# A nanobody against a glycolipid transfer protein domain

The surface this nanobody covers is mostly helical and largely hydrophobic, with an aspartate and several polar residues among the nonpolar side chains. It belongs to a glycolipid transfer protein domain-containing protein from Basidiomycota. All structures and binding effects here are computed, not measured.

Target sequence: MAPYLERVKSFADVPVTDAGVDTLQFLEACEGLVGLFDLLGSTAFAVVQSDLRGNITKVRTRYDAHPAQSGTLEQLVENEKGEKKRVATEGLMWLLRGLSFTCKSLQNAQGDKTQELAPAFTKGYENSLKQYHNFVVKGVFSVAMKACPYRKDFYAKLAADPEGGEPASQEKVDAELDKWLAALDAIVKRMEEFYAKGGHSKGL

Starting binder: QLQLVESGGGLVQAGGSLRLSCTASGSPKILGWFRQGPGKEREFVAYIIVKTGSTYYADSVKGRFTISRDNAKNTLYLQMNSLKSEDTAVYYCAAIVNLLEGENVWGKGTRVTVSS

Folding the sequences together gives this model.
Amino acid sequence: MAPYLERVKSFADVPVTDAGVDTLQFLEACEGLVGLFDLLGSTAFAVVQSDLRGNITKVRTRYDAHPAQSGTLEQLVENEKGEKKRVATEGLMWLLRGLSFTCKSLQNAQGDKTQELAPAFTKGYENSLKQYHNFVVKGVFSVAMKACPYRKDFYAKLAADPEGGEPASQEKVDAELDKWLAALDAIVKRMEEFYAKGGHSKGL
Amino acid sequence: QLQLVESGGGLVQAGGSLRLSCTASGSPKILGWFRQGPGKEREFVAYIIVKTGSTYYADSVKGRFTISRDNAKNTLYLQMNSLKSEDTAVYYCAAIVNLLEGENVWGKGTRVTVSS
Repeated sequence: MAPYLERVKSFADVPVTDAGVDTLQFLEACEGLVGLFDLLGSTAFAVVQSDLRGNITKVRTRYDAHPAQSGTLEQLVENEKGEKKRVATEGLMWLLRGLSFTCKSLQNAQGDKTQELAPAFTKGYENSLKQYHNFVVKGVFSVAMKACPYRKDFYAKLAADPEGGEPASQEKVDAELDKWLAALDAIVKRMEEFYAKGGHSKGL
Repeated sequence: QLQLVESGGGLVQAGGSLRLSCTASGSPKILGWFRQGPGKEREFVAYIIVKTGSTYYADSVKGRFTISRDNAKNTLYLQMNSLKSEDTAVYYCAAIVNLLEGENVWGKGTRVTVSS
């Protein structure tokens, strides 16, 4: 069990049916993405990591309180619709926005093997979270993205076996990362469409 | 709920030093200093990540300004050395309560004037 993406729940393994995205398996896959921020080593991204975990907790708390009506993310959001405070709907919205940021940033790095992580994440930020942030928060993100590790060091961490075995080949890491990102992208886009269709971001 | 109160502004000669303070109620995750010069937009100066103590600076102040925090007093400091006329501004304390969601609070500001 060597490379990072084999040690976490993949978004490719999250069931997606006509009823929706499986809630518990989605949240499990999210923990793998949140843990990836540890490999980035930026202390400001540790704050993002903490915020993302807070949103995972909001969704999980709703699931635990209403398990029969929360089996998929879509069901969970619809079931909360009549409540005065839609804590899980709002938490999931922000969780998805953080996932979109991470997905787009890593897709940029995968799409151009010469691009370092700082510009890849900066472009990802511009096409995801930036629209929701004021200049204070934009400033903090700008510094955080400049603190990204060198591409080589990050990809070495993805390939590494924490048990001391041979690291996975970069070809294997790339293939697994592309599959992981494609599945993540599909889930994020599905959920963004769901929120738009149902107006679930309204008043949030 | 969360409140920020700056102090320590004043008039100082170029080349001089000044220390700004900001007391914070609550438990912000990131604290920072921003400034607004005459006729200019508000700009980043420095911030500190409360949990780790990690600090970051704008290029224009690097080596001259030091941000620090007294955890026991919940007080943020900005030590400003080798002041220049272009450092003249209203200095604002800011606290980020949720970085992902972009939630922050401002103080009222404290004026710094650097005379030549």

Numbering runs sequentially along each chain rather than following an antibody scheme. Each mutant is compared with the parent sequence, meaning the best design so far.

## The hydrophobic patch and the Thr43 loop of the target

Q: How does changing the binder's Ile96 to Phe affect affinity?

A: It is predicted to lower it. Ile96 rests against target Val136 and Val140, and the ring reaches Val137 as well. Contacts shift elsewhere, however: binder Phe34 loses target Phe135, and binder Leu99 loses target Val48. The extra bulk may unsettle the surrounding fit.

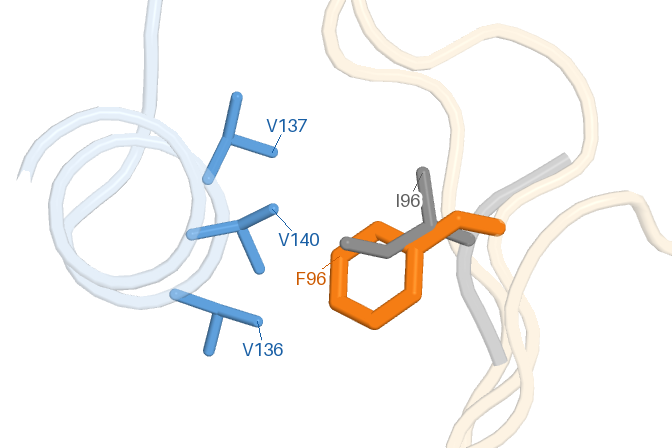
Ile96 to Phe beside target Val136, Val137 and Val140, with the old side chain gray, the new one orange and target residues blue. These views use one predicted model apiece and draw its polar contacts as dashes; the description keeps to bonds found in a majority of the models.

Q: Is binder Tyr56 to Leu an upgrade over the parent sequence?

A: No, it is a predicted sideways move, and Tyr56 stays. Leucine keeps the contact with target Val143 but gives up the hydrogen bond to Thr43. Nonpolar contact may be what matters here, though a new hydrogen bond from binder Tyr47 to the backbone of target Val136 could also compensate.

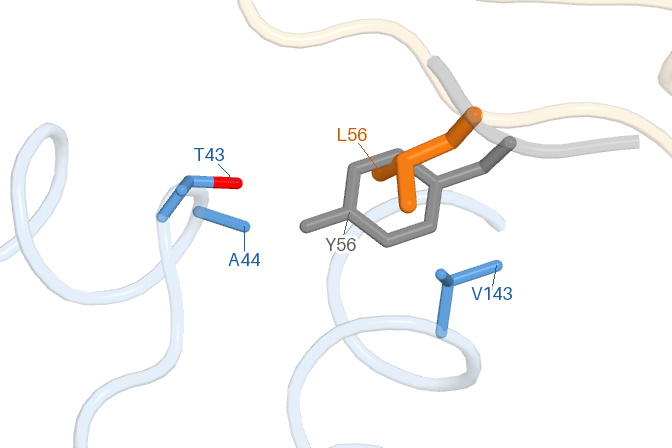
Tyr56 to Leu, with target Thr43, Ala44 and Val143.

Q: Is there any binding benefit from binder Ile49 to Gln?

A: Yes, a predicted benefit, and Gln49 joins the parent sequence. Isoleucine simply leans on target Thr43 and Ala44, whereas glutamine hydrogen-bonds to their backbone and touches target Val47. Its amide probably satisfies polar loop groups that a hydrocarbon cannot.

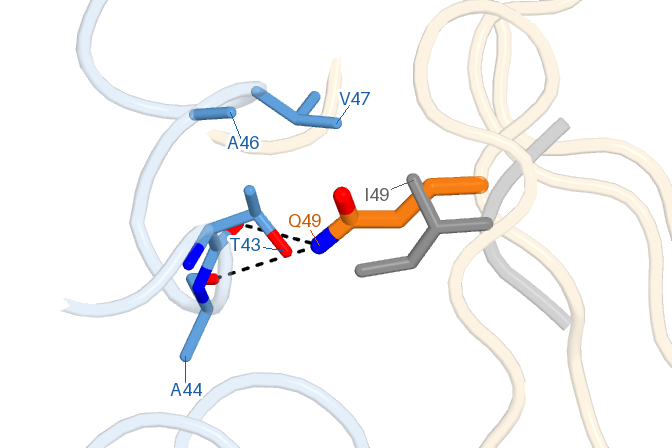
Ile49 to Gln, with target Thr43, Ala44, Ala46 and Val47.

Q: Put plainly, does binder Tyr47 to Val help or harm?

A: It harms predicted binding severely. The tyrosine lies across target Val140 and Val143, while valine only grazes Val140, probably leaving this hydrophobic surface poorly covered. Among other shifts, binder Ser54 loses a hydrogen bond to target Thr43.

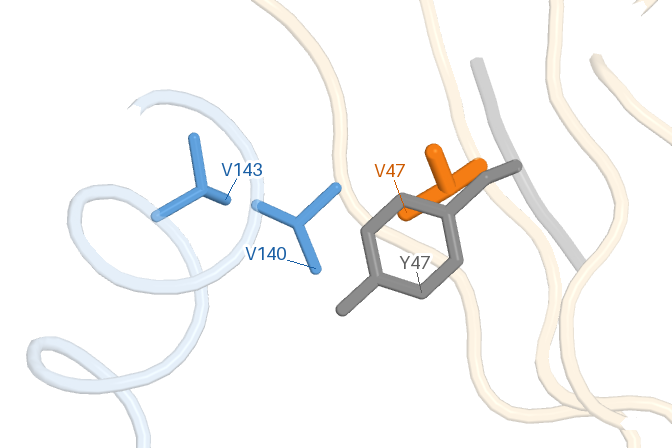
Binder Tyr47 to Val, with target Val140 and Val143.

## Around the target's Trp94

Q: Does binding survive the binder mutations Gln49 to Glu and Leu100 to Ile, made together?

A: No, it is expected to weaken, and the pair is dropped. Glu49 still touches target Val47 but loses the hydrogen bonds to the backbone of Thr43 and Ala44. Ile100 keeps all of leucine's contacts, including target Trp94. Glutamate's inability to donate a hydrogen bond is a plausible cause, but this mutant does not separate the two mutations.

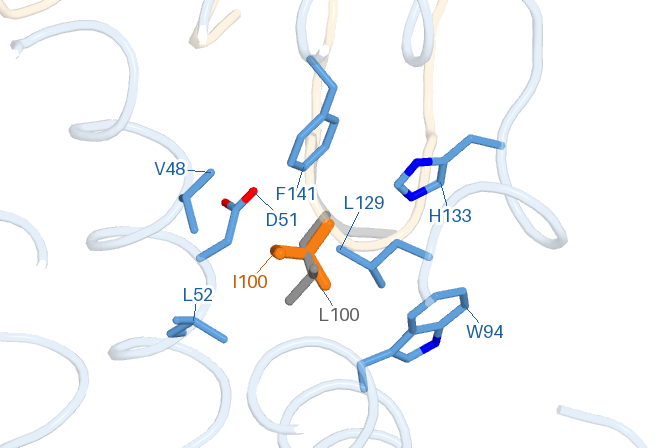
Leu100 to Ile, with target residues including Asp51, Leu52, Trp94, Leu129 and His133.

Q: What does binder Glu101 to Leu do to affinity?

A: It lowers the computed affinity. Glutamate forms a salt bridge with target Lys58, sits near the like-charged Glu90 and touches Trp94. Leucine retains only the Trp94 contact. A greasy side chain may be a poor match for these charged surroundings.

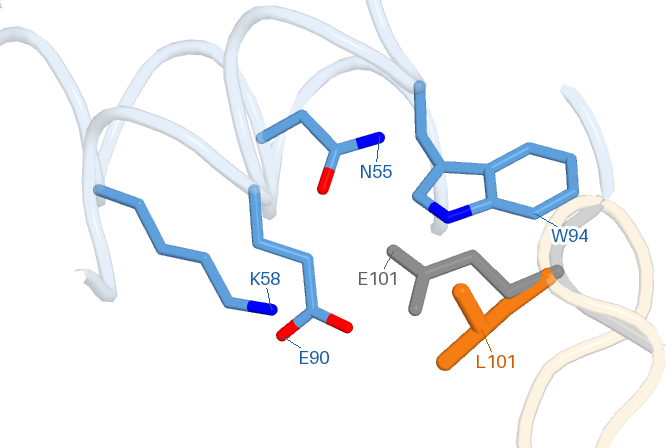
Glu101 to Leu, with target Asn55, Lys58, Glu90 and Trp94.

Q: Is binder Glu101 to Ser an upgrade?

A: Yes, a predicted upgrade, and Ser101 is carried forward. Serine also keeps target Trp94 and forfeits the salt bridge, while binder Asn98 gains contact with target Asp51. A small polar residue probably relieves repulsion from target Glu90 without placing hydrophobic bulk among the charges.

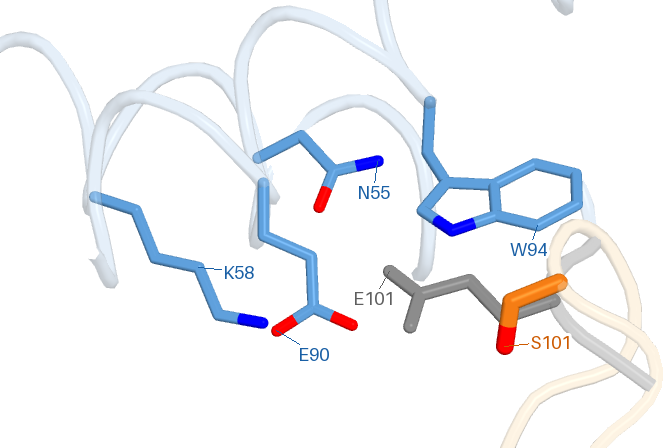
Glu101 to Ser, with target Asn55, Lys58, Glu90 and Trp94.

## Along the target from Asn134 to Val143

Q: Does binder Tyr56 to Ser bring any benefit?

A: None, it is a large predicted liability. Serine loses the hydrogen bond to target Thr43 and scarcely reaches Val143. Since leucine is tolerated without that bond, the loss of nonpolar bulk is the likelier cause.

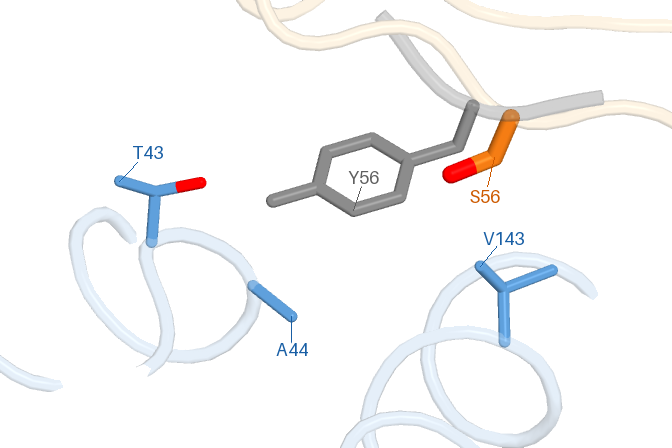
Tyr56 to Ser, with target Thr43, Ala44 and Val143.

Q: With Gln49 and Ser101 now in the binder, does Ile96 to Phe help or harm?

A: It harms modelled binding, this time greatly. Both side chains meet target Val136, Val137 and Val140. Although binder Asp59 gains a salt bridge to target Lys146, binder Phe34 again loses target Phe135, and binder Asn104 loses its hydrogen bond to target Asn134. The ring again appears too large.

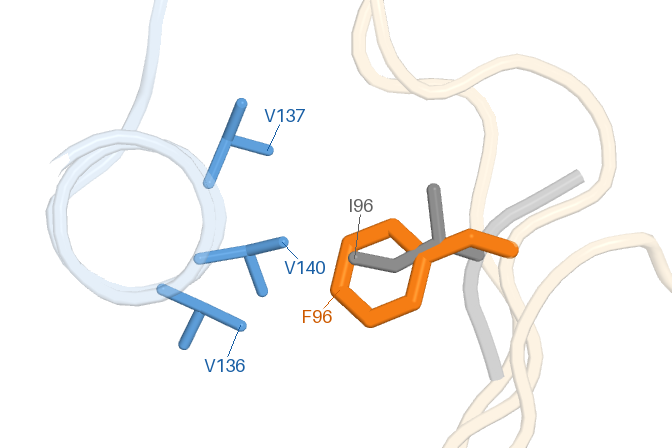
Ile96 to Phe, with target Val136, Val137 and Val140.

Q: Does binding stay intact after binder Asn104 to Asp?

A: No, it is predicted to weaken. Either residue hydrogen-bonds to target Asn134, and nothing is lost elsewhere, so the contacts do not explain the result. Placing a negative charge beside a hydrophobic patch may carry a cost.

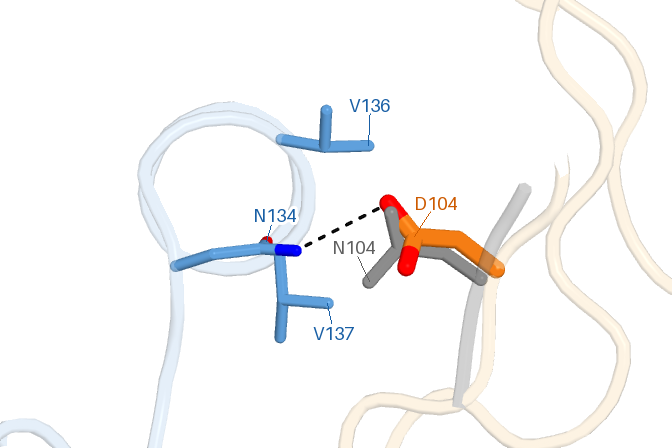
Asn104 to Asp, with target Asn134, Val136 and Val137.

Q: How does binder Tyr56 to Asp change affinity?

A: Predicted affinity falls sharply. Aspartate still touches target Val143 but loses the hydrogen bond to Thr43, and binder Lys29 loses its bond to target Ser50. Leucine makes the same direct contact without penalty, which suggests that Val143 needs a nonpolar partner.

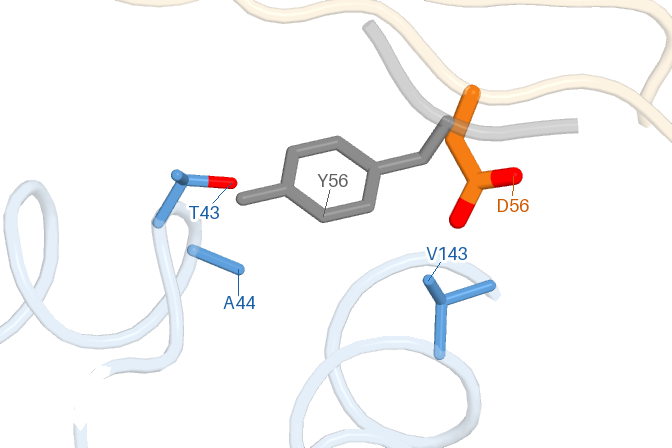
Tyr56 to Asp, with target Thr43, Ala44 and Val143.

## The binder's loops and their target partners

Q: Is binder Leu99 to Trp an upgrade over the parent sequence?

A: No, it is a steep predicted downgrade. Leucine nestles among target Val47, Val48, Val140 and Phe141, with its backbone hydrogen-bonded to Asp51. Tryptophan keeps all this and adds target Ala44 and Ala144. The contacts alone do not explain the drop, but the large ring may crowd the pocket.

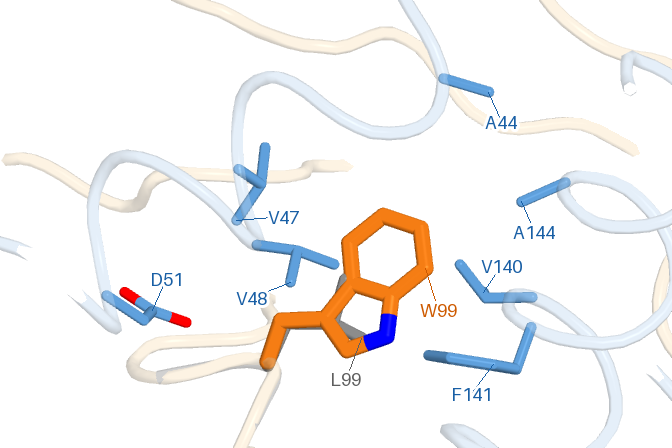
Leu99 to Trp, with target residues including Val47, Val48, Val140 and Phe141.

Q: Is there any benefit from binder Ser101 to Ile?

A: None, it is computed to be a major liability. Both residues touch target Trp94, though elsewhere binder Lys29 loses its hydrogen bond to target Ser50. Taken with the leucine mutant, this suggests that position 101 tolerates hydrophobic bulk poorly.

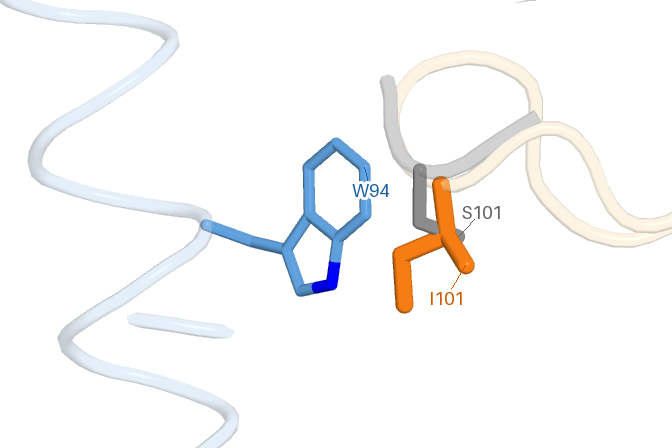
Ser101 to Ile, with target Trp94.

Q: Does binder Lys29 to Val help or harm?

A: It harms predicted binding. Valine stays against target Val47 but cannot replace lysine's hydrogen bond to Ser50 or its salt bridge with Asp51, which probably explains the decline. Binder Asn98 and Leu100 also lose contact with target Asp51 and Trp94, respectively.

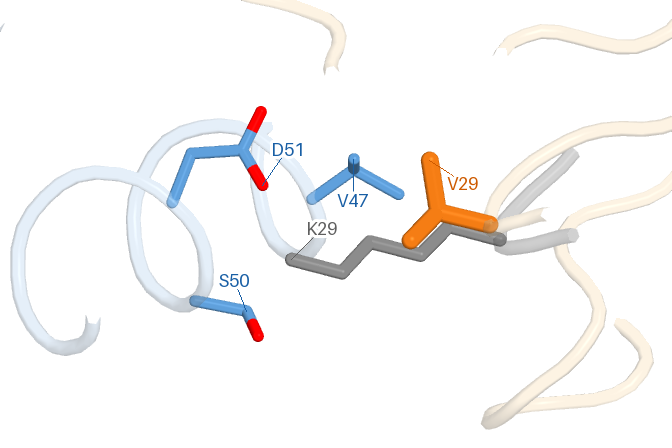
Lys29 to Val, with target Val47, Ser50 and Asp51.

Q: Does binding survive binder Asn104 to Gly intact?

A: Yes, it is predicted to stay about the same, and the parent sequence keeps Asn104. Glycine gives up the hydrogen bond to target Asn134 and makes no lasting contact with the target, so that bond seems to contribute little.

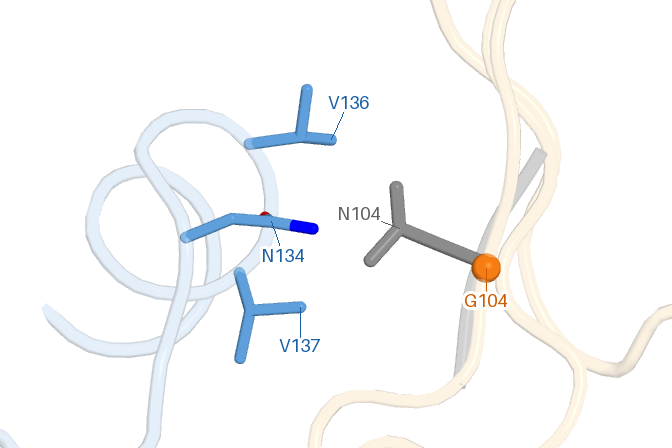
Asn104 to Gly, with target Asn134, Val136 and Val137.

Q: How do binder Ile96 to Val and Leu100 to Ile together change affinity?

A: They are predicted to raise it, and both are kept. Ile96 sits against target Val136, Val137 and Val140, whereas valine only brushes Val136 and Val140. Ile100 preserves leucine's contacts with target Asp51, Leu52, Trp94 and Leu129, plus its backbone hydrogen bonds to Asp51 and His133. Binder Trp106 gains target Val136, but it does so in several poorer mutants too. The pair may allow an easier fit, though neither mutation can be credited alone.

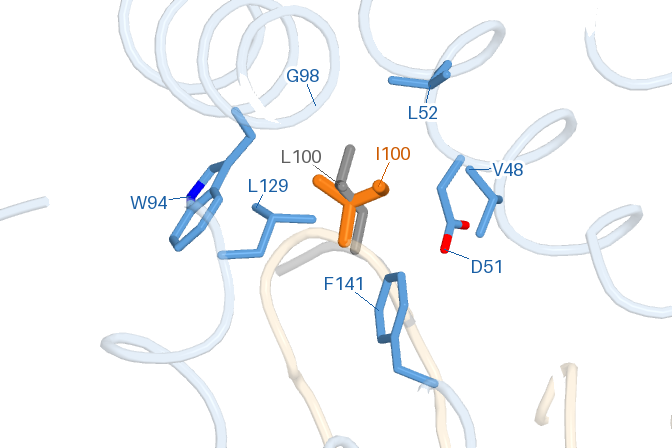
Leu100 to Ile, with target residues including Asp51, Leu52, Trp94 and Leu129.

## The whole interface

The best design overall carries Ile49 to Gln, Ile96 to Val, Leu100 to Ile and Glu101 to Ser. Its predicted binding is far better than the starting binder's, and its interface is modelled with confidence.

Final binder: QLQLVESGGGLVQAGGSLRLSCTASGSPKILGWFRQGPGKEREFVAYIQVKTGSTYYADSVKGRFTISRDNAKNTLYLQMNSLKSEDTAVYYCAAVVNLISGENVWGKGTRVTVSS

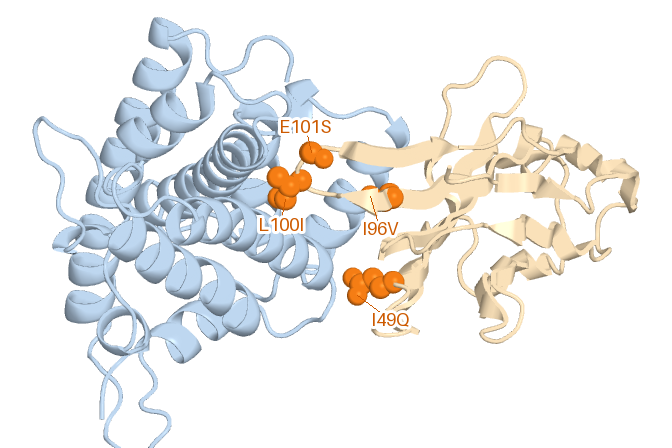
The final complex, with the target pale blue, the binder pale orange and side chains that differ from the start as orange spheres.

The predictions favor a hydrophobic center of moderately sized side chains. Binder Leu99 sits between target Val47, Val140 and Phe141, while Ile100, favored in combination with Val96, meets target Leu52, Trp94 and Leu129. Broader side chains surround this center. Binder Tyr47 covers target Val140 and Val143, and Tyr or Leu at binder position 56 also meets Val143. Binder Phe34 and Trp106, whose importance is untested, lie against target Phe135 and Val136.

At the polar sites, the predictions favor binder Lys29 for target Ser50 and Asp51, binder Gln49 for the backbone of target Thr43, and a small, neutral, polar residue at binder position 101. They argue against giving the binder large aromatics at 96 or 99, small side chains at 47 or 56, hydrophobic bulk at 101, or a negative charge at 56, 104 and possibly 49.